# Substitutions in a minibinder against a winged helix-turn-helix regulator

The target was a winged helix-turn-helix transcriptional regulator from Pirellulales.

Target sequence: MSEEAAGKETDLGRWEERARLLRTIAQPIRLMILESLCEGPQCVADINALIAIPQPHLSQHIAALREAKLIACHVNGSLRCYYILKPTLVRRLIRLLSAEHAERERDRAAVIREARRRRESRGPKPGSANRTGG

Starting binder: SLPPLTREEARRLIRRDARRAVRLGRRIARRTGSPEDRRLYRRLRRYYEALVSGKGRPSLVGMYAAIARAFRRAGASEEALERLAHYFRVVIFQ

The two are predicted to dock like this:
């Protein structure tokens, strides 16, 4: 890798960046703001009227979302309005969080049987630890 | 102070106000012809259709903002806007 790329890209470093993003949005007010903006630009006055929190606290949430480069400001006269900078990312996140996921609970016995099979197929083998077929 | 509402009552009042907002948004878009007002009208229609059909998962914050904008453009009082916000808060927080 080039010297510039080597300074930026470790597997842990990529996960730290993703974790930072998640920490930024892991707040109910911020998620509600993002959901709203996925449907179009919103002015802060309308958000504040519905989410009855002190204006400095709302401003802090907005600032955090701007700092994370998720939203941008558009000034229309005296009105401050915001829009999504990363609409595909945010829409998919909101849909994922909002959806009911059809999950089948894994059978404990089946999980234990699979783990046992994997251990036996990787047991004391001379040479490679690879499975056949792979 | 605003009277207590059940979630069902709040949903009925939201549907009523969404329908009113569609009518107001249509008049505003016809009067001004602006792309912004046409976009507002289309958003109001989408929200109202979602409420009637039960289809989709529209943002309640976004729906409030669109209806409130139509009401403000039509000269609604601050008391009417606060009642609208109250209906949405009941659905969101209760």
């Amino acid at each position: 890798m080039s010297e510039e790329a080597a300074g930026k890209e470790t597997d842990l470093g990529r996960w730290e960046e993703r974790a930072r993003l998640l920490r930024t949005i892991a707040q109910p007010i911020r998620l509600m703001i993002l959901e709203s903006l996925c449907e179009g630009p919103q002015c802060v006055a309308d958000i504040n009227a519905l989410i009855a929190i002190p204006q400095p606290h709302l401003s802090q949430h907005i600032a955090a979302l701007r700092e994370a480069k998720l939203i941008a400001c558009h000034v229309n006269g005296s009105l401050r309005c915001y829009y999504i900078l990363k609409p595909t990312l945010v829409r998919r996140l909101i849909r994922l969080l909002s959806a009911e996921h059809a999950e089948r609970e894994r059978d404990r016995a089946a999980v234990i049987r699979e783990a046992r099979r994997r251990r036996e197929s990787r047991g004391p083998k001379p040479g490679s630890a690879n499975r056949t077929g792979g | 102070s605003l009277p207590p509402l059940t979630r069902e009552e709040a949903r009925r009042l939201i549907r009523r106000d969404a329908r009113r907002a569609v009518r107001l948004g249509r008049r505003i878009a016809r009067r001004t012809g602006s792309p912004e007002d046409r976009r507002l009208y289309r958003r109001l229609r989408r929200y109202y259709e979602a409420l009637v059909s039960g289809k989709g998962r529209p943002s309640l914050v976004g729906m409030y903002a669109a209806i409130a904008r139509a009401f403000r453009r039509a000269g609604a009082s601050e008391e009417a806007l606060e009642r609208l916000a109250h209906y949405f808060r009941v659905v969101i927080f209760q």

All structures and binding changes described here were computed predictions, not measurements.

## Round 1: R43N + A68P

The predicted binding call for R43N + A68P was a loss. Binder R43, in helix 2, had hydrogen-bonded to the backbone of target E39, while A68, in helix 3, had no steady contact. The variant could not be placed on the target with confidence. Asparagine has less reach than arginine, and proline tends to disrupt a helix, so either could have been responsible. The starting binder remained the working design.

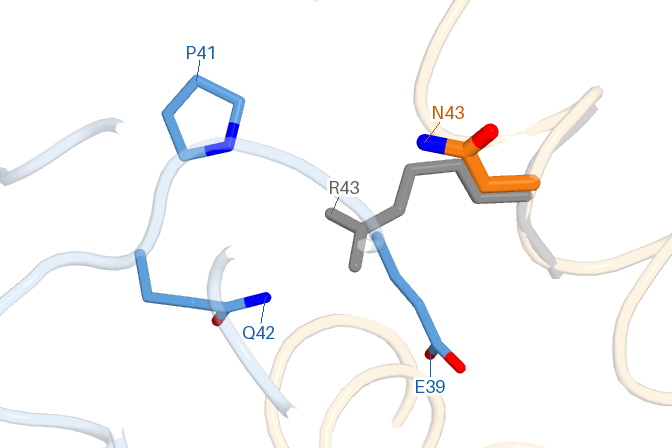
R43N laid onto the earlier pose near target E39, P41 and Q42, with the old side chain gray, the new one orange and target residues blue. In every panel, a dashed line is a polar contact in that particular model; the discussion ignores those that don't recur across predictions.

## Round 2: G25A + A76L

Here G25A + A76L kept predicted binding about steady. Neither binder position, 25 in helix 1 or 76 in a loop, had a steady target contact before or after. Alanine generally suits a helix better than glycine, but no benefit showed, and the pair was dropped.

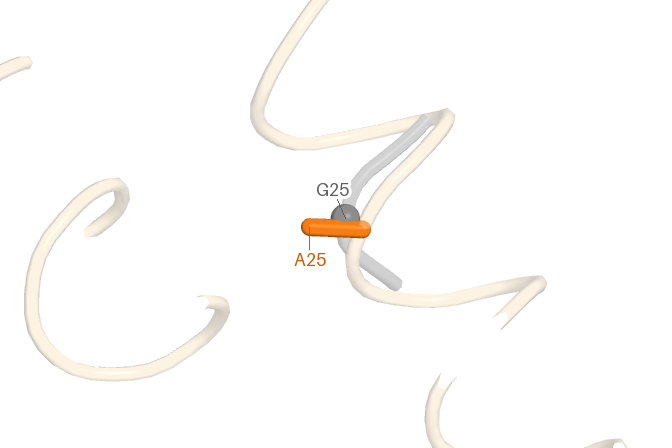
G25A, with no target residue close enough to draw.

## Round 3: E49R

The E49R variant and the working design were predicted to bind about equally. The substitution reversed a charge in binder helix 2, but neither side chain engaged the target, which probably explains the indifference. E49 was retained.

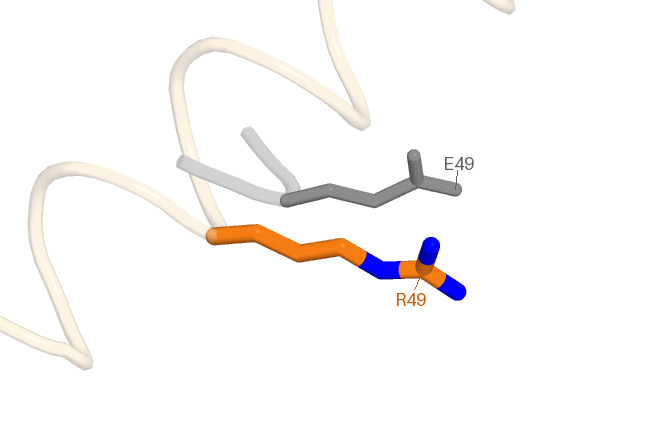
E49R, with no target residue within drawing range.

## Round 4: R20L + A76M

When R20L + A76M was introduced, the modelled complex was tighter. Binder positions 20, in helix 1, and 76, in a loop, made no steady target contact in either form, but the interface shifted elsewhere. Binder R69 gained a salt bridge with target D46, and binder S59 and V61 came against target S36 and I47, respectively. Binder Y64 lost its packing with target D46 and A49.

The effect was presumably indirect and could not be assigned to either substitution. Both entered the working design.

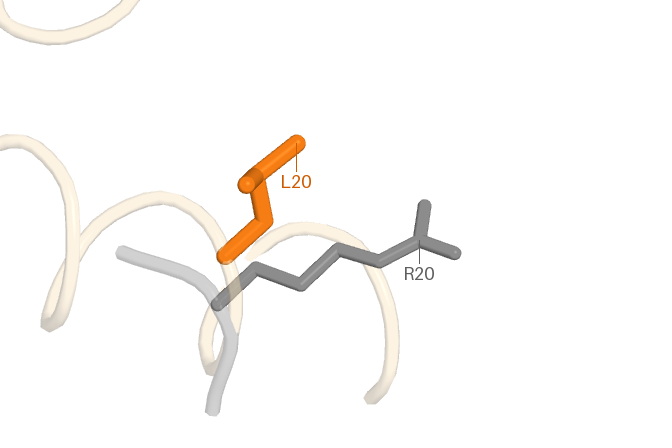
R20L, with no target residue near enough to show.

## Round 5: R43F + R69N

The binder with R43F + R69N was expected to bind less avidly than the working design. Binder R43 had only grazed the target stretch from E39 to Q42, while R69, in helix 3, had formed the salt bridge with target D46. No reliable pose emerged for the variant. Removing two positive charges that faced an acidic surface was a plausible cause, and both arginines were kept.

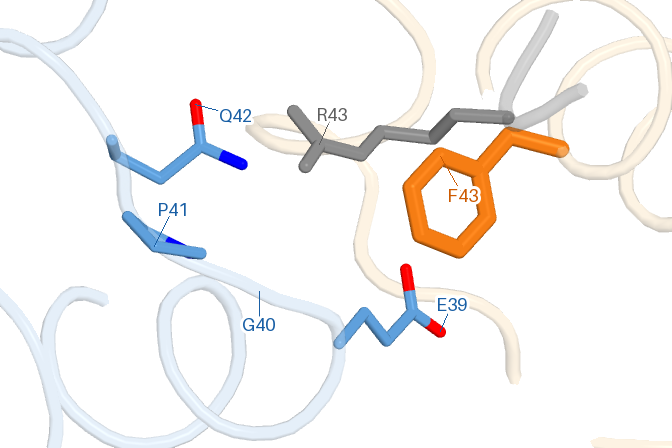
R43F beside target E39, G40, P41 and Q42.

## Round 6: S59T + V61N

The S59T + V61N variant, set against the working design, was a far weaker predicted binder. Binder S59, in a loop, had rested against target E35 and S36 and hydrogen-bonded through its backbone to E39. Binder V61, in helix 3, had nestled among target M32, S36, I47, L50 and I51.

The variant's placement was uncertain. A polar amide probably suited that largely hydrophobic patch poorly, although threonine's extra methyl group may also have interfered. The pair was discarded.

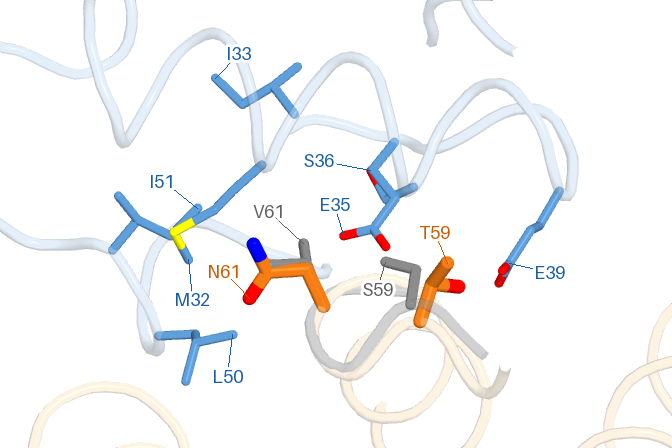
V61N and S59T laid onto the earlier pose, near target M32, E35, S36, E39, L50 and I51.

## Round 7: Y48H + A68N

For Y48H + A68N, the computed call was a gain in binding. Binder position 48, in helix 2, had no steady target contact with either side chain. In helix 3, N68 formed a hydrogen bond to the backbone of target D46, where alanine had offered nothing. A short amide can bridge such a gap with little added bulk, making N68 the likelier contributor, though it was not tested alone. Both substitutions were carried forward.

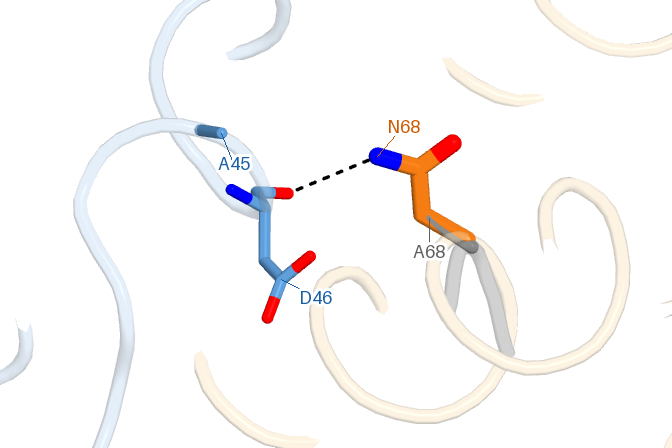
A68N next to target A45 and D46.

## Round 8: E82Q

Here E82Q raised predicted binding. The substitution removed a negative charge from binder helix 4, but neither residue made a steady target contact, so the contacts did not explain the gain. Q82 joined the working design.

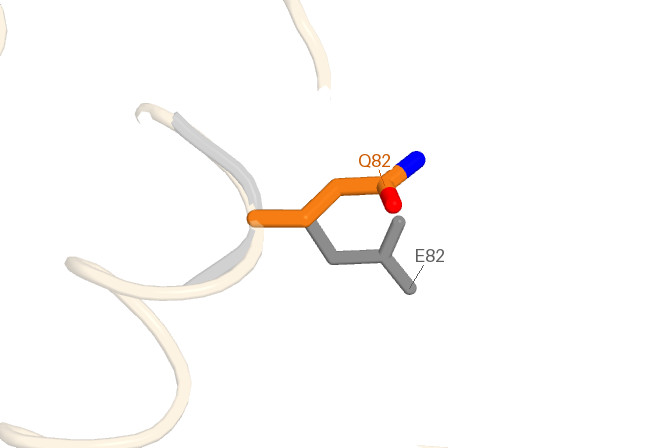
E82Q with the old binder laid onto the new pose and no target residue close enough to draw.

## Round 9: G62M + F88Q

Compared with the working design, the G62M + F88Q variant was predicted to bind much more weakly. Binder G62, in helix 3, had lain just within reach of target E39, and F88, in helix 4, had brushed target L50. The variant had no dependable pose. Methionine may have crowded a spot where the two helices came close, or glutamine may have removed hydrophobic support from the binder's fold. Neither was adopted.

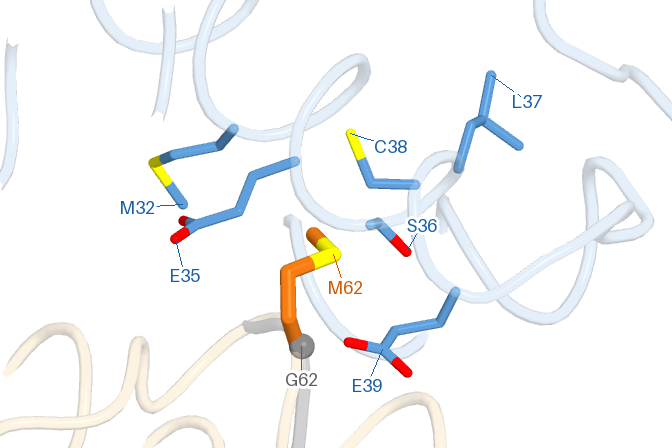
G62M laid onto the earlier pose, facing target M32 and E35 through E39.

## Round 10: L5I + F93Y

With L5I + F93Y in place, the predicted complex was tighter. Binder position 5, in a loop, stayed clear of the target. In helix 4, F93 had leaned against target M32, whereas Y93 hydrogen-bonded to the backbone of target L50. Tyrosine's hydroxyl offered a plausible reason for the gain, but L5I could not be excluded.

The gain came even though binder S59 lost its packing with target E35 and binder R39 moved near the like-charged target R91. The pair became part of the working design.

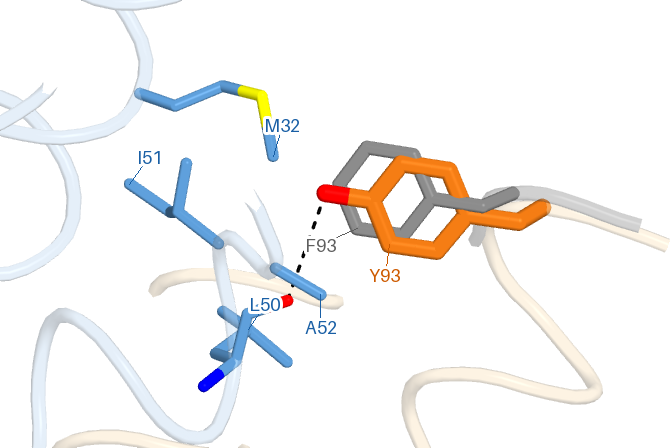
F93Y beside target M32, L50, I51 and A52.

## Round 11: R57L + A65N

The R57L + A65N binder was expected to hold the target far less avidly than the working design. Binder R57, in a loop, had made only glancing contact with target E100, while A65, in helix 3, had fitted against target S36 and E39. No convincing pose was found for the variant. Asparagine may have been too large for that close fit, and losing the arginine's charge may have added to the cost. The working design stood.

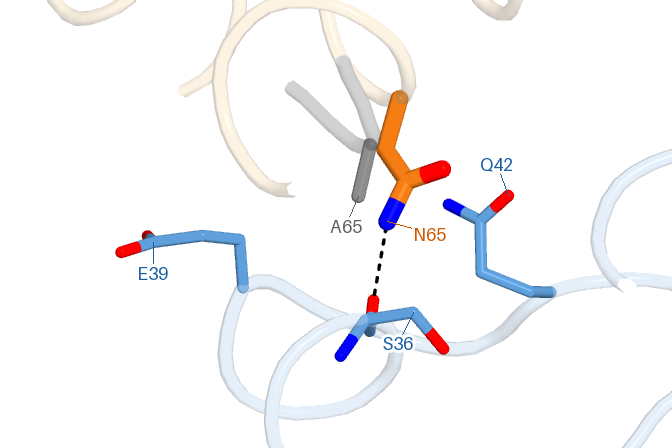
A65N near target S36, E39 and Q42.

## Round 12: R12A + A66V

Set against the working design, R12A + A66V gave a roughly equivalent predicted binder. Binder position 12, in helix 1, had no steady contact either way, and V66, in helix 3, lay against target E39 as alanine had. Binder R69 gained hydrogen bonds to the backbone of target E39 and G40, and binder R72 gained packing with target D46, but the Y93 hydrogen bond disappeared. These shifts may have cancelled out, and the pair was not kept.

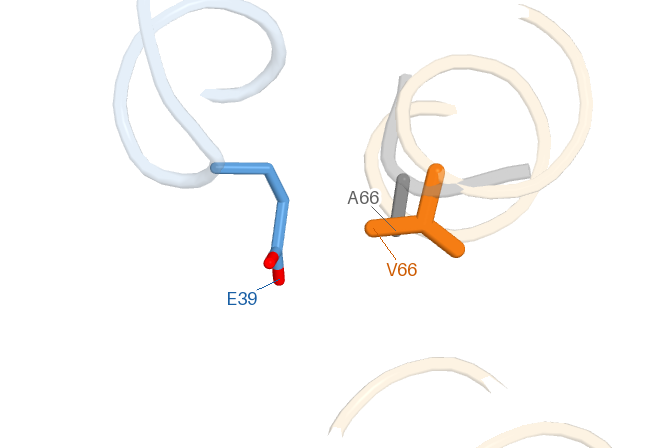
A66V against target E39.

## Round 13: Y47R + A66L

The predicted call for Y47R + A66L was a loss of binding. Binder Y47, in helix 2, had both hydrogen-bonded to target E39 and lain against it. R47 replaced these contacts with a salt bridge, while L66 still touched the same glutamate. Binder R43 and R69 gained hydrogen bonds to its backbone, but R43 replaced binder R39 near target R91 and the Y93 bond was lost.

A flexible charged side chain may have been a poor trade for the tyrosine ring, though leucine's bulk could also have mattered. Both substitutions were dropped.

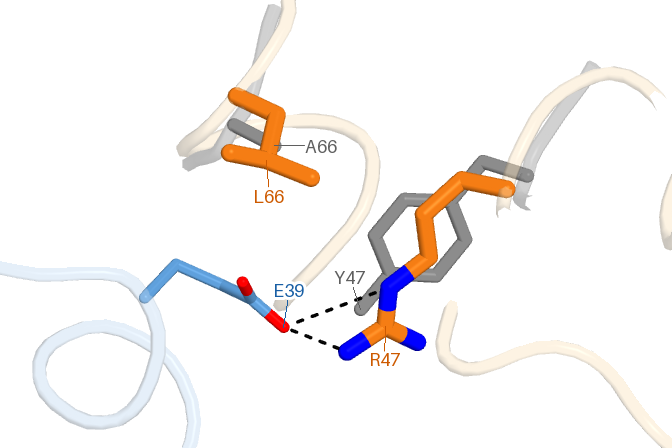
Y47R and A66L around target E39.

## Round 14: D17A + N68V

Here D17A + N68V lowered predicted binding. Binder position 17, in helix 1, had no steady target contact in either form. Binder N68 had been both touching target D46 and hydrogen-bonding to it, and valine preserved only the touch. Binder R72 gained packing with that aspartate, while the Y93 bond was again absent. The result was consistent with a need for a polar partner at position 68, although D17A might have affected the fold. The working design was unchanged.

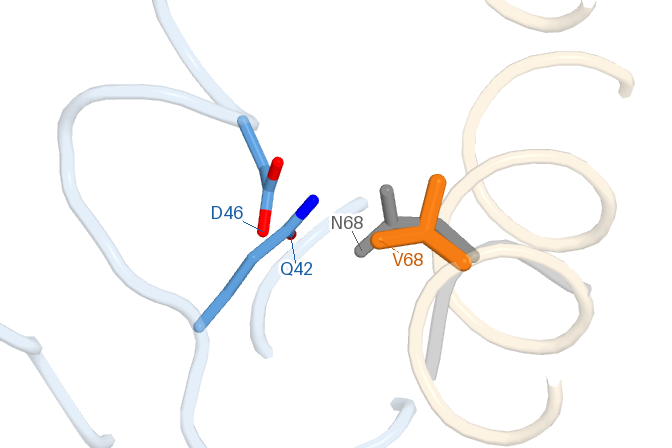
N68V near target Q42 and D46.

## Round 15: Y47Q + N68W

Relative to the working design, the Y47Q + N68W variant was modelled as binding far more weakly, and it took a different pose. Binder Q47 retained none of tyrosine's contacts with target E39. Binder W68 still hydrogen-bonded to target D46 and lay against target C43, D46 and L79.

The broader contact at position 68 thus came with no overall benefit. The large indole may have displaced the binder, or losing Y47 may have let it shift. The variant was set aside.

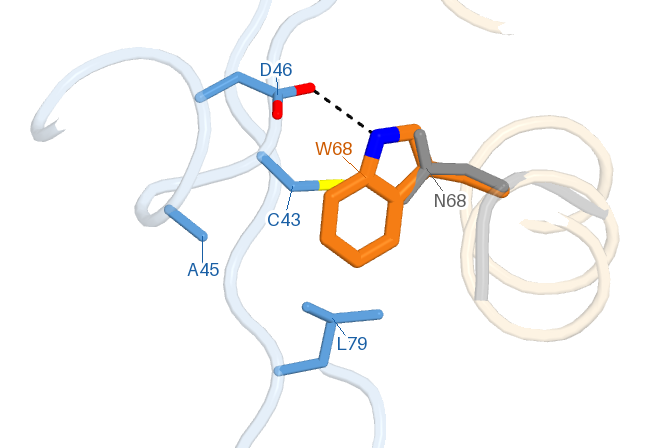
N68W with the old binder laid onto the new pose, near target C43, A45, D46 and L79.

## Round 16: A66V

When A66V was introduced alone, the predicted complex was about as tight as before. Valine preserved the contact with target E39. As in round 12, binder R69 bonded to the backbone of target E39, binder R72 settled against target D46, and the Y93 bond was lost. This suggested that R12A had mattered little, and that losing the Y93 bond did not by itself explain the weaker variants. A66 was retained.

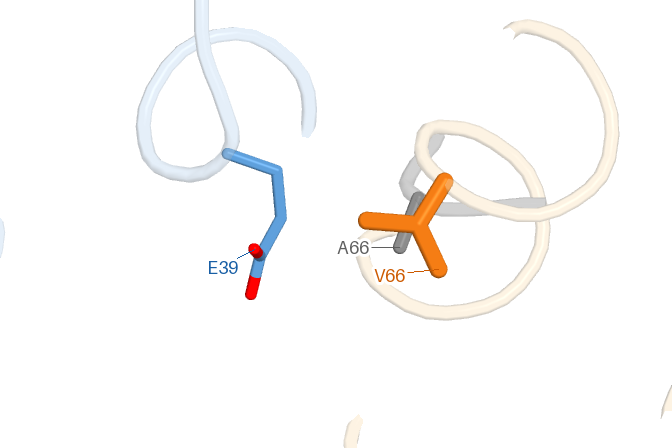
A66V beside target E39.

## Round 17: V61A + R89Q

With V61A + R89Q, the binder was expected to bind much less avidly than the working design. Binder A61 still touched target M32, E35 and S36 but no longer reached L50. In binder helix 4, Q89 kept arginine's hydrogen bond to the backbone of target A49 but also lost contact with L50.

The Y93 bond to that leucine's backbone went too, and new packing by binder S59, R72 and I92 did not compensate. Uncovering target L50 from several sides was a likely cause, and the pair was discarded.

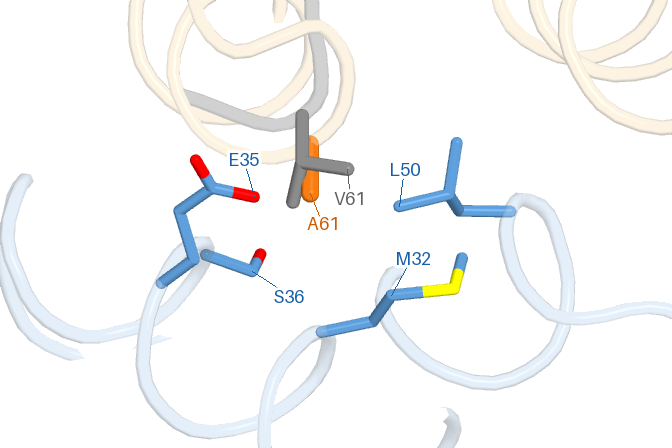
V61A facing target M32, E35, S36 and L50.

## Round 18: Y47R + R69K

The Y47R + R69K variant was a far weaker predicted binder than the working design. Binder R47 again traded tyrosine's contacts for a salt bridge with target E39. Binder R69 had hydrogen-bonded to the backbone of target P41, whereas K69 only skimmed target E39, G40 and P41. Binder R72 gained packing with target D46, and the Y93 bond was lost.

Lysine preserved the charge but lacked arginine's reach and broad hydrogen-bonding group, which may have compounded the loss of the tyrosine ring. Neither substitution was kept.

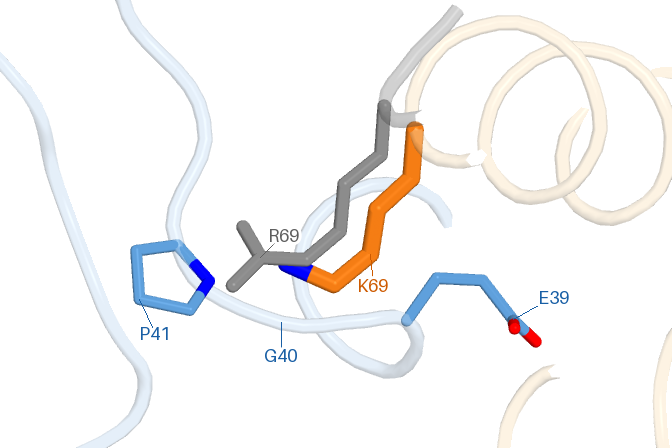
R69K near target E39, G40 and P41.

## Final design

The best design overall came from round 10 and carried L5I + R20L + Y48H + A68N + A76M + E82Q + F93Y. It was predicted to bind far better than the starting binder, with a confidently modelled interface. Of the substituted residues, only N68 and Y93 made steady target contacts.

Final binder: SLPPITREEARRLIRRDARLAVRLGRRIARRTGSPEDRRLYRRLRRYHEALVSGKGRPSLVGMYAAINRAFRRAGMSEEALQRLAHYFRVVIYQ

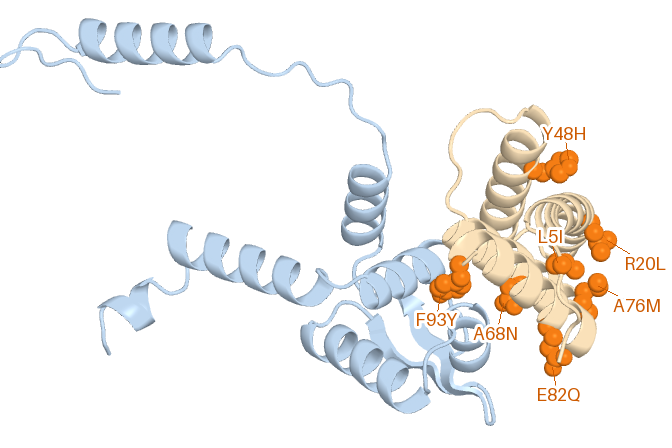
The final complex, with the target pale blue, the binder pale orange and side chains that differ from the start shown as orange spheres.

## What the predictions favor

The predictions favored hydrophobic cover for target M32 and L50. Binder V61 reached both, while Y64, I92 and the long side chain of R89 surrounded L50. Binder R89 and Y93 added hydrogen bonds to the target backbone, although the Y93 bond came and went.

Target E39 appeared to prefer a tyrosine at binder position 47, supported by a salt bridge from R43 and small residues at 62, 65 and 66, with valine tolerated at 66. Target D46 was best served by a compact polar residue, binder N68, alongside a salt bridge from R72. Between these sites, arginine at binder position 69 reached the backbone of target P41.

Variants were predicted to bind worse when they made binder position 61 smaller or polar, enlarged 62 or 65, replaced R43, Y47 or R69, or put proline, valine or tryptophan at 68. Each of these changes came with a second substitution, so the case for avoiding them is an inference from pairs.